Engineer: The target is bacterial large ribosomal subunit protein bL21: MKATIKTQGQQFTVSEGDILTVNRYPNTEAGATVEISEVLATGEGENFRVGTPTLAGAIVSAKILENKRGEKVIVFKKRKRKGMERKRGHRQELSVIKIESIKV

The starting nanobody, numbered sequentially like the target, is: DVQLVESGGGLVQPGGSLRLSCAASGFTFSDYMMGWFRQAPGKEREFIGTILGDGSGTWYAVSEKGRFTISRDNSKNTLYLQMNSLRPEDTAVYYCARIDLPELGNASHYWGQGTLVTVSS

Folding the sequences together gives this model.
Amino acid sequence: MKATIKTQGQQFTVSEGDILTVNRYPNTEAGATVEISEVLATGEGENFRVGTPTLAGAIVSAKILENKRGEKVIVFKKRKRKGMERKRGHRQELSVIKIESIKV
Amino acid sequence: DVQLVESGGGLVQPGGSLRLSCAASGFTFSDYMMGWFRQAPGKEREFIGTILGDGSGTWYAVSEKGRFTISRDNSKNTLYLQMNSLRPEDTAVYYCARIDLPELGNASHYWGQGTLVTVSS
Repeated sequence: MKATIKTQGQQFTVSEGDILTVNRYPNTEAGATVEISEVLATGEGENFRVGTPTLAGAIVSAKILENKRGEKVIVFKKRKRKGMERKRGHRQELSVIKIESIKV
Repeated sequence: DVQLVESGGGLVQPGGSLRLSCAASGFTFSDYMMGWFRQAPGKEREFIGTILGDGSGTWYAVSEKGRFTISRDNSKNTLYLQMNSLRPEDTAVYYCARIDLPELGNASHYWGQGTLVTVSS
């Protein structure tokens, strides 16, 4: 069974057992379970169902395997009028999660 | 060439123990989360557990109830699965997997060929 979920500001289509990288769940540690209630759609083909905007009562459970920071990205801004170049490091805060169950 | 070669499968009696190995080559082993899966005849591939690249964390399917232990030796590029208190229902082909994590989105897997474990009298 597939579900389309919205979590941490992004949408994913997932199945039970999937491992994903998503934006970090704040105030969590590895081993924690999170419940995702923003389930936008489930199923596929003839069994496809779409919420309005979510499917009431649907819950996706996931386990946090790891919280980490992503690859360093250099944010570079150049302002021609002032002739300045600015360099800024950034690392996205991420969670690696495993989809434990999809309950509709 | 990425290669994962499982070994250590075979016939074992109920209640016995078996240790599987997965030899990895063609990539930097310590950079990757690894996992063990199994597929019993007529069933879908089932998650057993996963281990972080540096070995600092392991996570298991709830059904394992502490009978199985995943470990890795990054100096030997080898992943292990220790299986204790084996039961006939543990009979399956066991697969090692490299778990490829994108910056965001679904992981993909690179699978080994599998090793057969048969638990029977």

Analyst: All structures and binding changes here are computed predictions, not laboratory measurements.

Engineer: In the binder's CDR3, E103 touches target G70 and hydrogen-bonds to E71's backbone, while L104 rests on target V22 and L94. What about E103D with L104F?

Analyst: Predicted affinity decreases sharply, with no reliable pose. The shorter acid may lose reach, or the ring may crowd its neighbors.

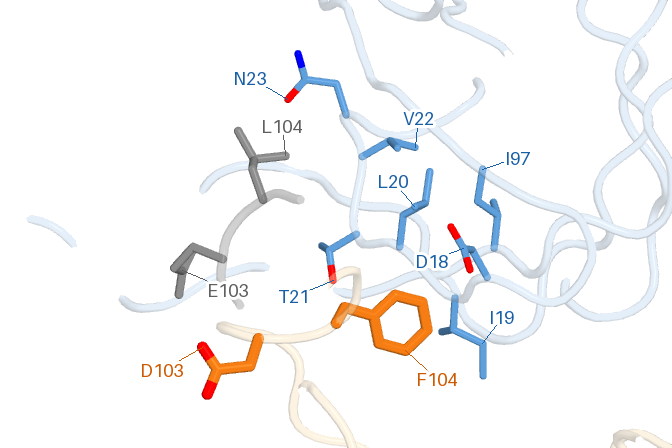
E103D and L104F overlaid on the baseline pose, with old side chains gray, new ones orange and target residues, including T21 and V22, blue. Here and below, any dashes link polar atoms that lie close in one sampled model; a bond that most other predictions lack is treated as absent in the text.

Engineer: And P102N with A107V? Their backbones hydrogen-bond to target T21 and I19 respectively, and the alanine also nestles against I19.

Analyst: The calculation strongly disfavors this mutant and cannot place it confidently. Either mutation might disturb the loop's pairing with that target strand.

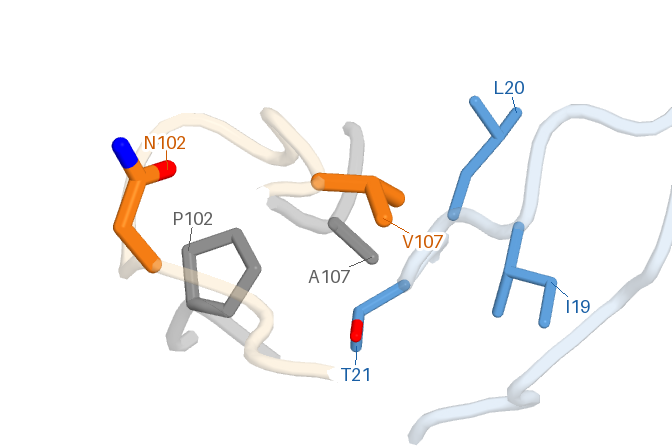
P102N and A107V overlaid on the baseline pose, beside target I19, L20 and T21.

Engineer: L52 in CDR2 lies against target E66. What does L52Q do?

Analyst: It is predicted to bind far worse. No dependable pose emerges, but leucine's nonpolar shape may matter even beside an acid.

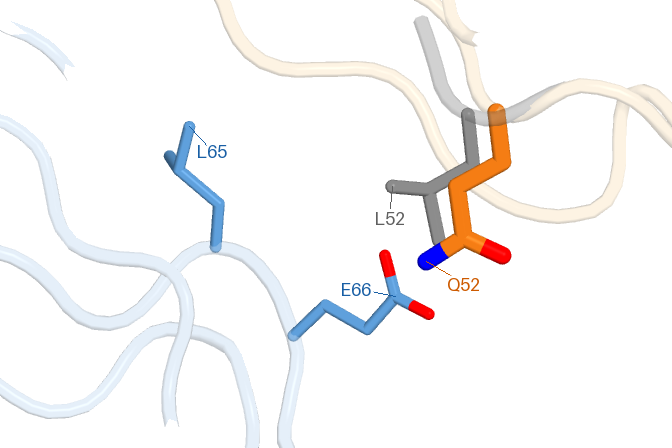
L52Q beside target L65 and E66.

Engineer: Binder E103 bonds to target E71's backbone but sits near its negative charge. What about E103I?

Analyst: It underperforms badly in silico, leaving the placement uncertain. Isoleucine cannot make that side-chain hydrogen bond, which may outweigh any relief from repulsion.

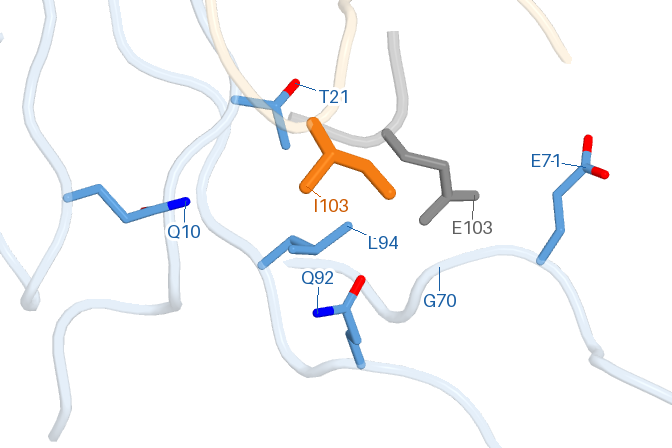
E103I near target G70, E71 and L94.

Engineer: What about P102T alone, at the backbone contact with target T21?

Analyst: It is predicted to be very harmful, with no trustworthy pose. Proline's ring restricts the backbone and may hold CDR3 in shape.

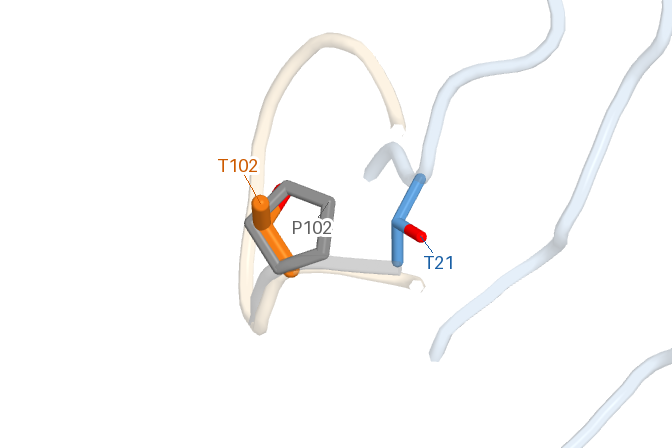
P102T beside target T21.

Engineer: And P102S with A107D, where the binder meets target T21 and I19?

Analyst: Predicted affinity falls steeply, and the complex is unresolved. Losing proline may loosen the loop, or aspartate may be repelled by target D18.

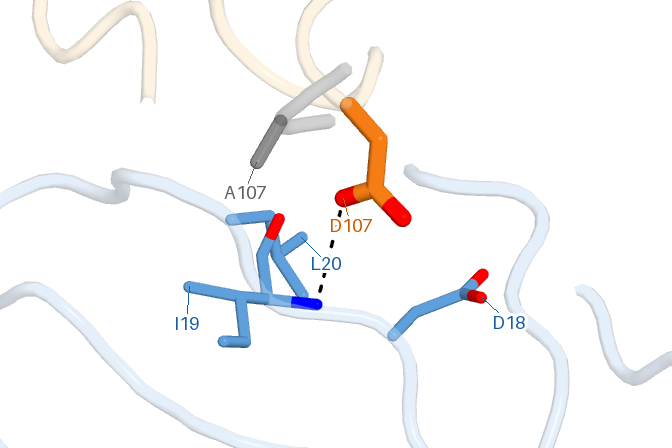
A107D beside target D18, I19 and L20.

Engineer: L104F with A107W enlarges the leucine on target V22 and L94 and the alanine on target I19. How does that fare?

Analyst: It is heavily disfavored by the calculation, so the starting sequence remains the baseline. Without a credible pose, crowding by either ring is only a guess.

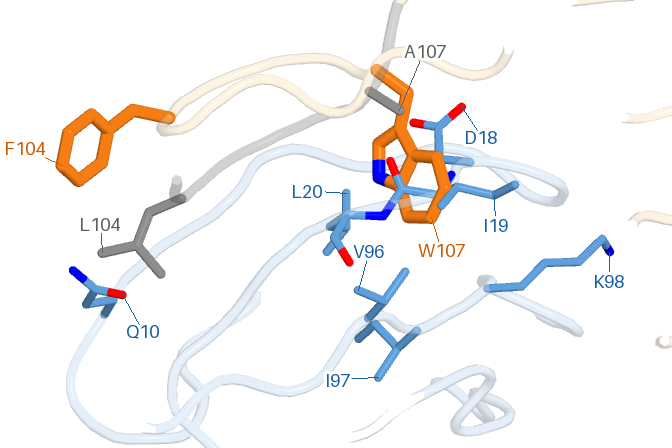
L104F and A107W overlaid on the baseline pose, near target Q10, I19 and V96.

Engineer: W59 in CDR2 covers target A30, G31, K63 and L65, and hydrogen-bonds to L65's backbone. What about W59Y?

Analyst: It is predicted to bind better and becomes the baseline. Tyrosine keeps target K63 and L65, reaches K98 and hydrogen-bonds to E100. The smaller ring may fit this patch more comfortably.

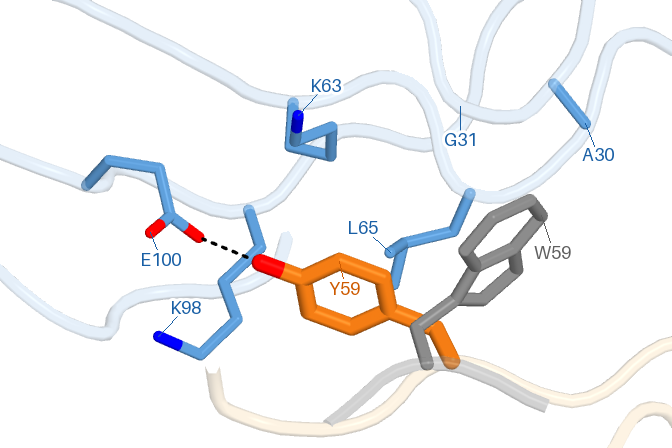
W59Y among target K63, L65, K98 and E100.

Engineer: Y59I replaces that tyrosine, and L104Y replaces a leucine now touching target Q10 and V22. What do they do together?

Analyst: Predicted affinity increases, and both are carried forward. I59 sits on target A30, K63 and L65, and binder Y60 gains a backbone hydrogen bond to K63. Y104 keeps the leucine's contacts, adds target N23 and L94, and hydrogen-bonds to N23 and Q92. Either site could account for the gain.

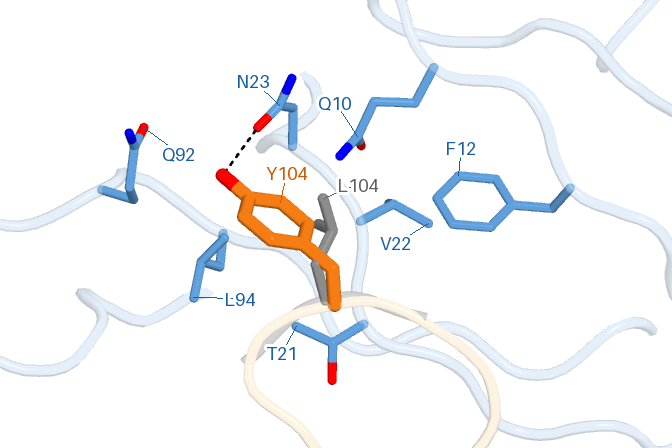
L104Y among target Q10, V22, N23, Q92 and L94.

Engineer: T50 in CDR2 only grazes target L65. What happens with T50F?

Analyst: The mutant greatly underperforms in silico and has no convincing pose. A light contact need not mean there is room for a ring.

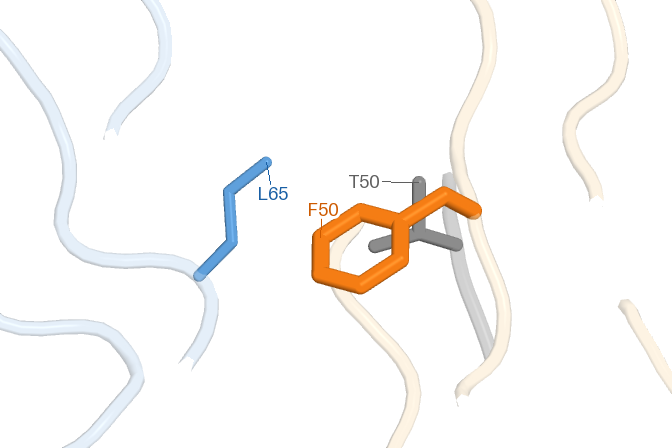
T50F beside target L65.

Engineer: And P102V, replacing the proline whose backbone bonds to target T21?

Analyst: It is predicted to bind worse. The bond survives, so the contacts don't explain the loss, though proline's rigidity might.

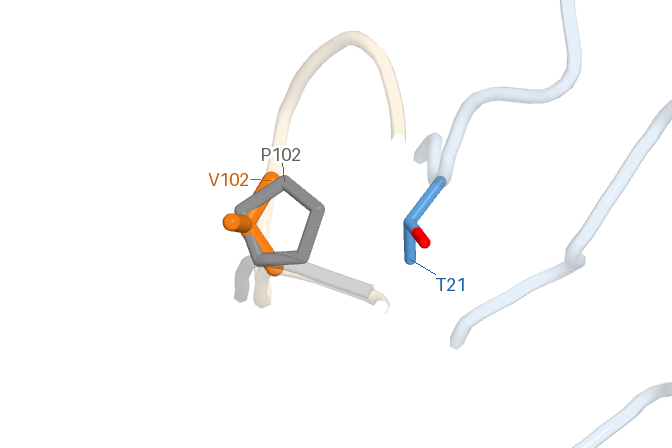
P102V beside target T21.

Engineer: N106 in CDR3 hydrogen-bonds to target D18. What about N106Y?

Analyst: Predicted affinity is about unchanged, and the baseline stays. Tyrosine lies against target F12, T13 and L20 and bonds to T13's backbone. Binder Y104 picks up target F12 but loses its hydrogen bonds to N23 and Q92, so gains and losses may cancel.

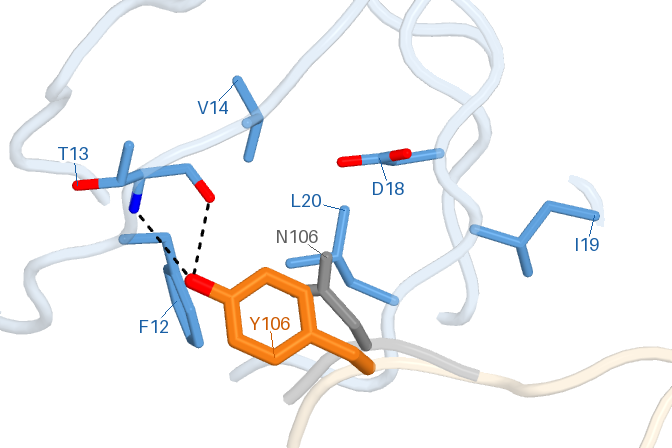
N106Y near target F12, T13, D18 and L20.

Engineer: How about I59W with N106R? The isoleucine touches target A30, K63 and L65, and the asparagine bonds to target D18.

Analyst: The pair is predicted to be very harmful. W59 regains target G31 and the bond to L65's backbone, while R106 touches target L20 and bonds to T13's backbone. However, binder Y60 loses its bond to target K63, and Y104 its packing against target N23. Those losses may matter more, though this mutant cannot separate the two mutations.

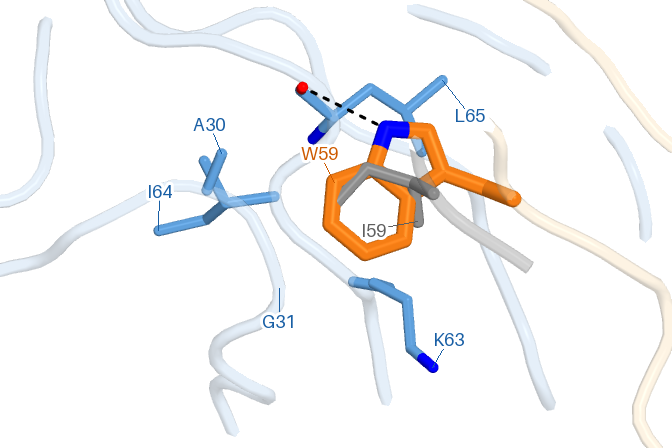
I59W among target A30, G31, K63 and L65.

Engineer: Binder Y104 contacts target Q10, V22, N23, Q92 and L94, and N106 bonds to target D18. What about Y104N with N106F?

Analyst: This mutant outperforms the baseline in silico and replaces it. N104 hydrogen-bonds to target Q10, while F106 settles against target F12, V14, D18 and L20. Binder E103 also regains its bond to target E71's backbone. Phenylalanine plausibly suits that largely nonpolar patch, and a smaller residue at 104 may let the loop adjust, but neither mutation is isolated.

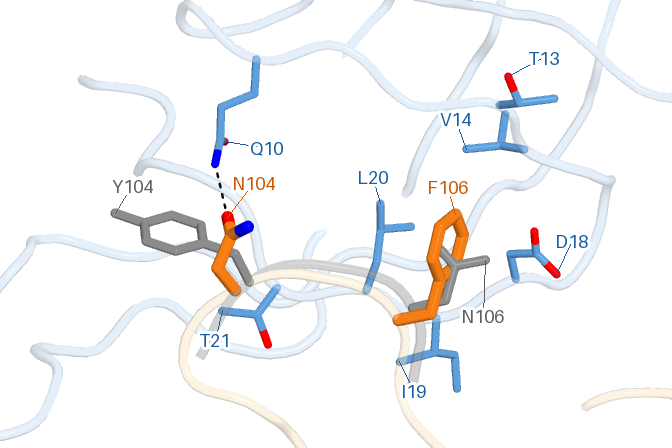
Y104N and N106F near target Q10, V14, D18 and L20.

Engineer: I99 in CDR3 leans on target I19. What does I99Y do?

Analyst: Predicted affinity decreases greatly, with no reliable placement. Tyrosine may be too bulky for this aliphatic contact.

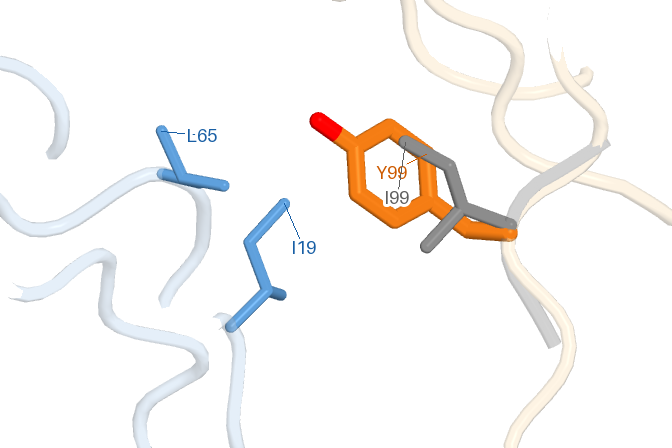
I99Y overlaid on the baseline pose, near target I19 and L65.

Engineer: And L52R with P102V, at the contacts with target E66 and T21?

Analyst: The calculation strongly disfavors them and settles on no clear pose. Any attraction between arginine and E66 seems insufficient. P102V is already disfavored alone on an earlier baseline, so arginine's share is unknown.

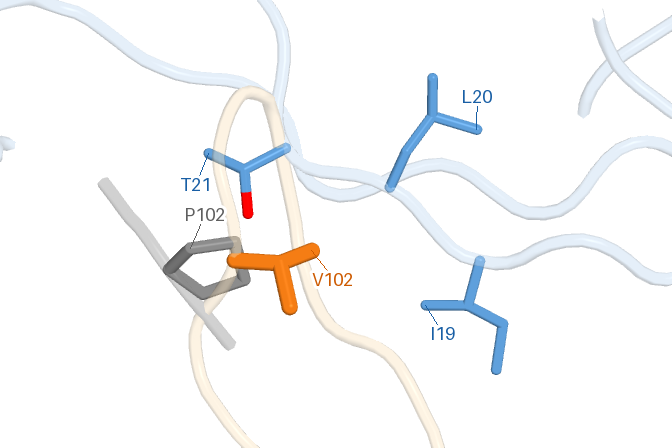
P102V overlaid on the baseline pose, beside target I19, L20 and T21.

Engineer: What about I59W alone, replacing the isoleucine on target A30, K63 and L65?

Analyst: It is predicted to bind far worse. Tryptophan touches target A30, G31 and L65 and bonds to L65's backbone, but binder Y60 again loses its bond to target K63. The large ring probably keeps the neighboring backbone from approaching closely.

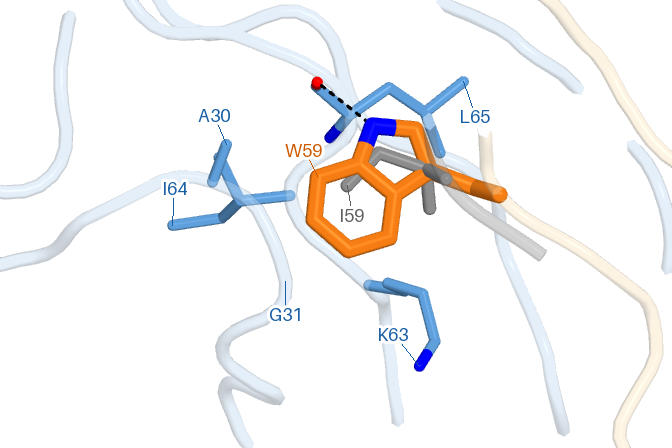
I59W beside target A30, G31, K63 and L65.

Engineer: Which design ranks highest overall?

Analyst: The one carrying W59I, L104N and N106F relative to the start, which it far outperforms in silico. Its interface is confidently predicted, and its sequence is: DVQLVESGGGLVQPGGSLRLSCAASGFTFSDYMMGWFRQAPGKEREFIGTILGDGSGTIYAVSEKGRFTISRDNSKNTLYLQMNSLRPEDTAVYYCARIDLPENGFASHYWGQGTLVTVSS

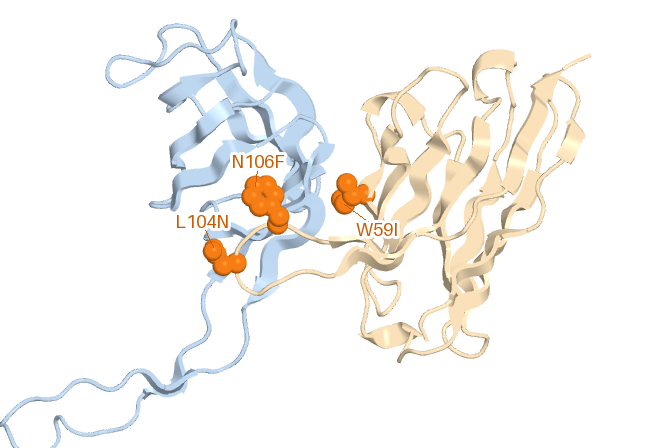
The final complex, with the target pale blue, the binder pale orange and side chains that differ from the start as orange spheres.

Engineer: What does this target want from a binder?

Analyst: The predictions favor a CDR3 whose backbone pairs with target I19 and T21 through binder P102, G105 and A107. They favor proline at 102 and glutamate at 103, reaching target E71's backbone. Small, polar N104 facing target Q10 is favored together with aromatic F106 on target F12, V14 and L20. Elsewhere, they prefer medium aliphatic side chains: I99 on target I19, L52 on target E66, and I59 on target A30, K63 and L65, with binder Y60's backbone bonding to K63.

They argue against tryptophan at 59, rings at 50 or 99, and replacing P102. Larger residues at 107 appear only in disfavored pairs, so keeping alanine there is the cautious choice.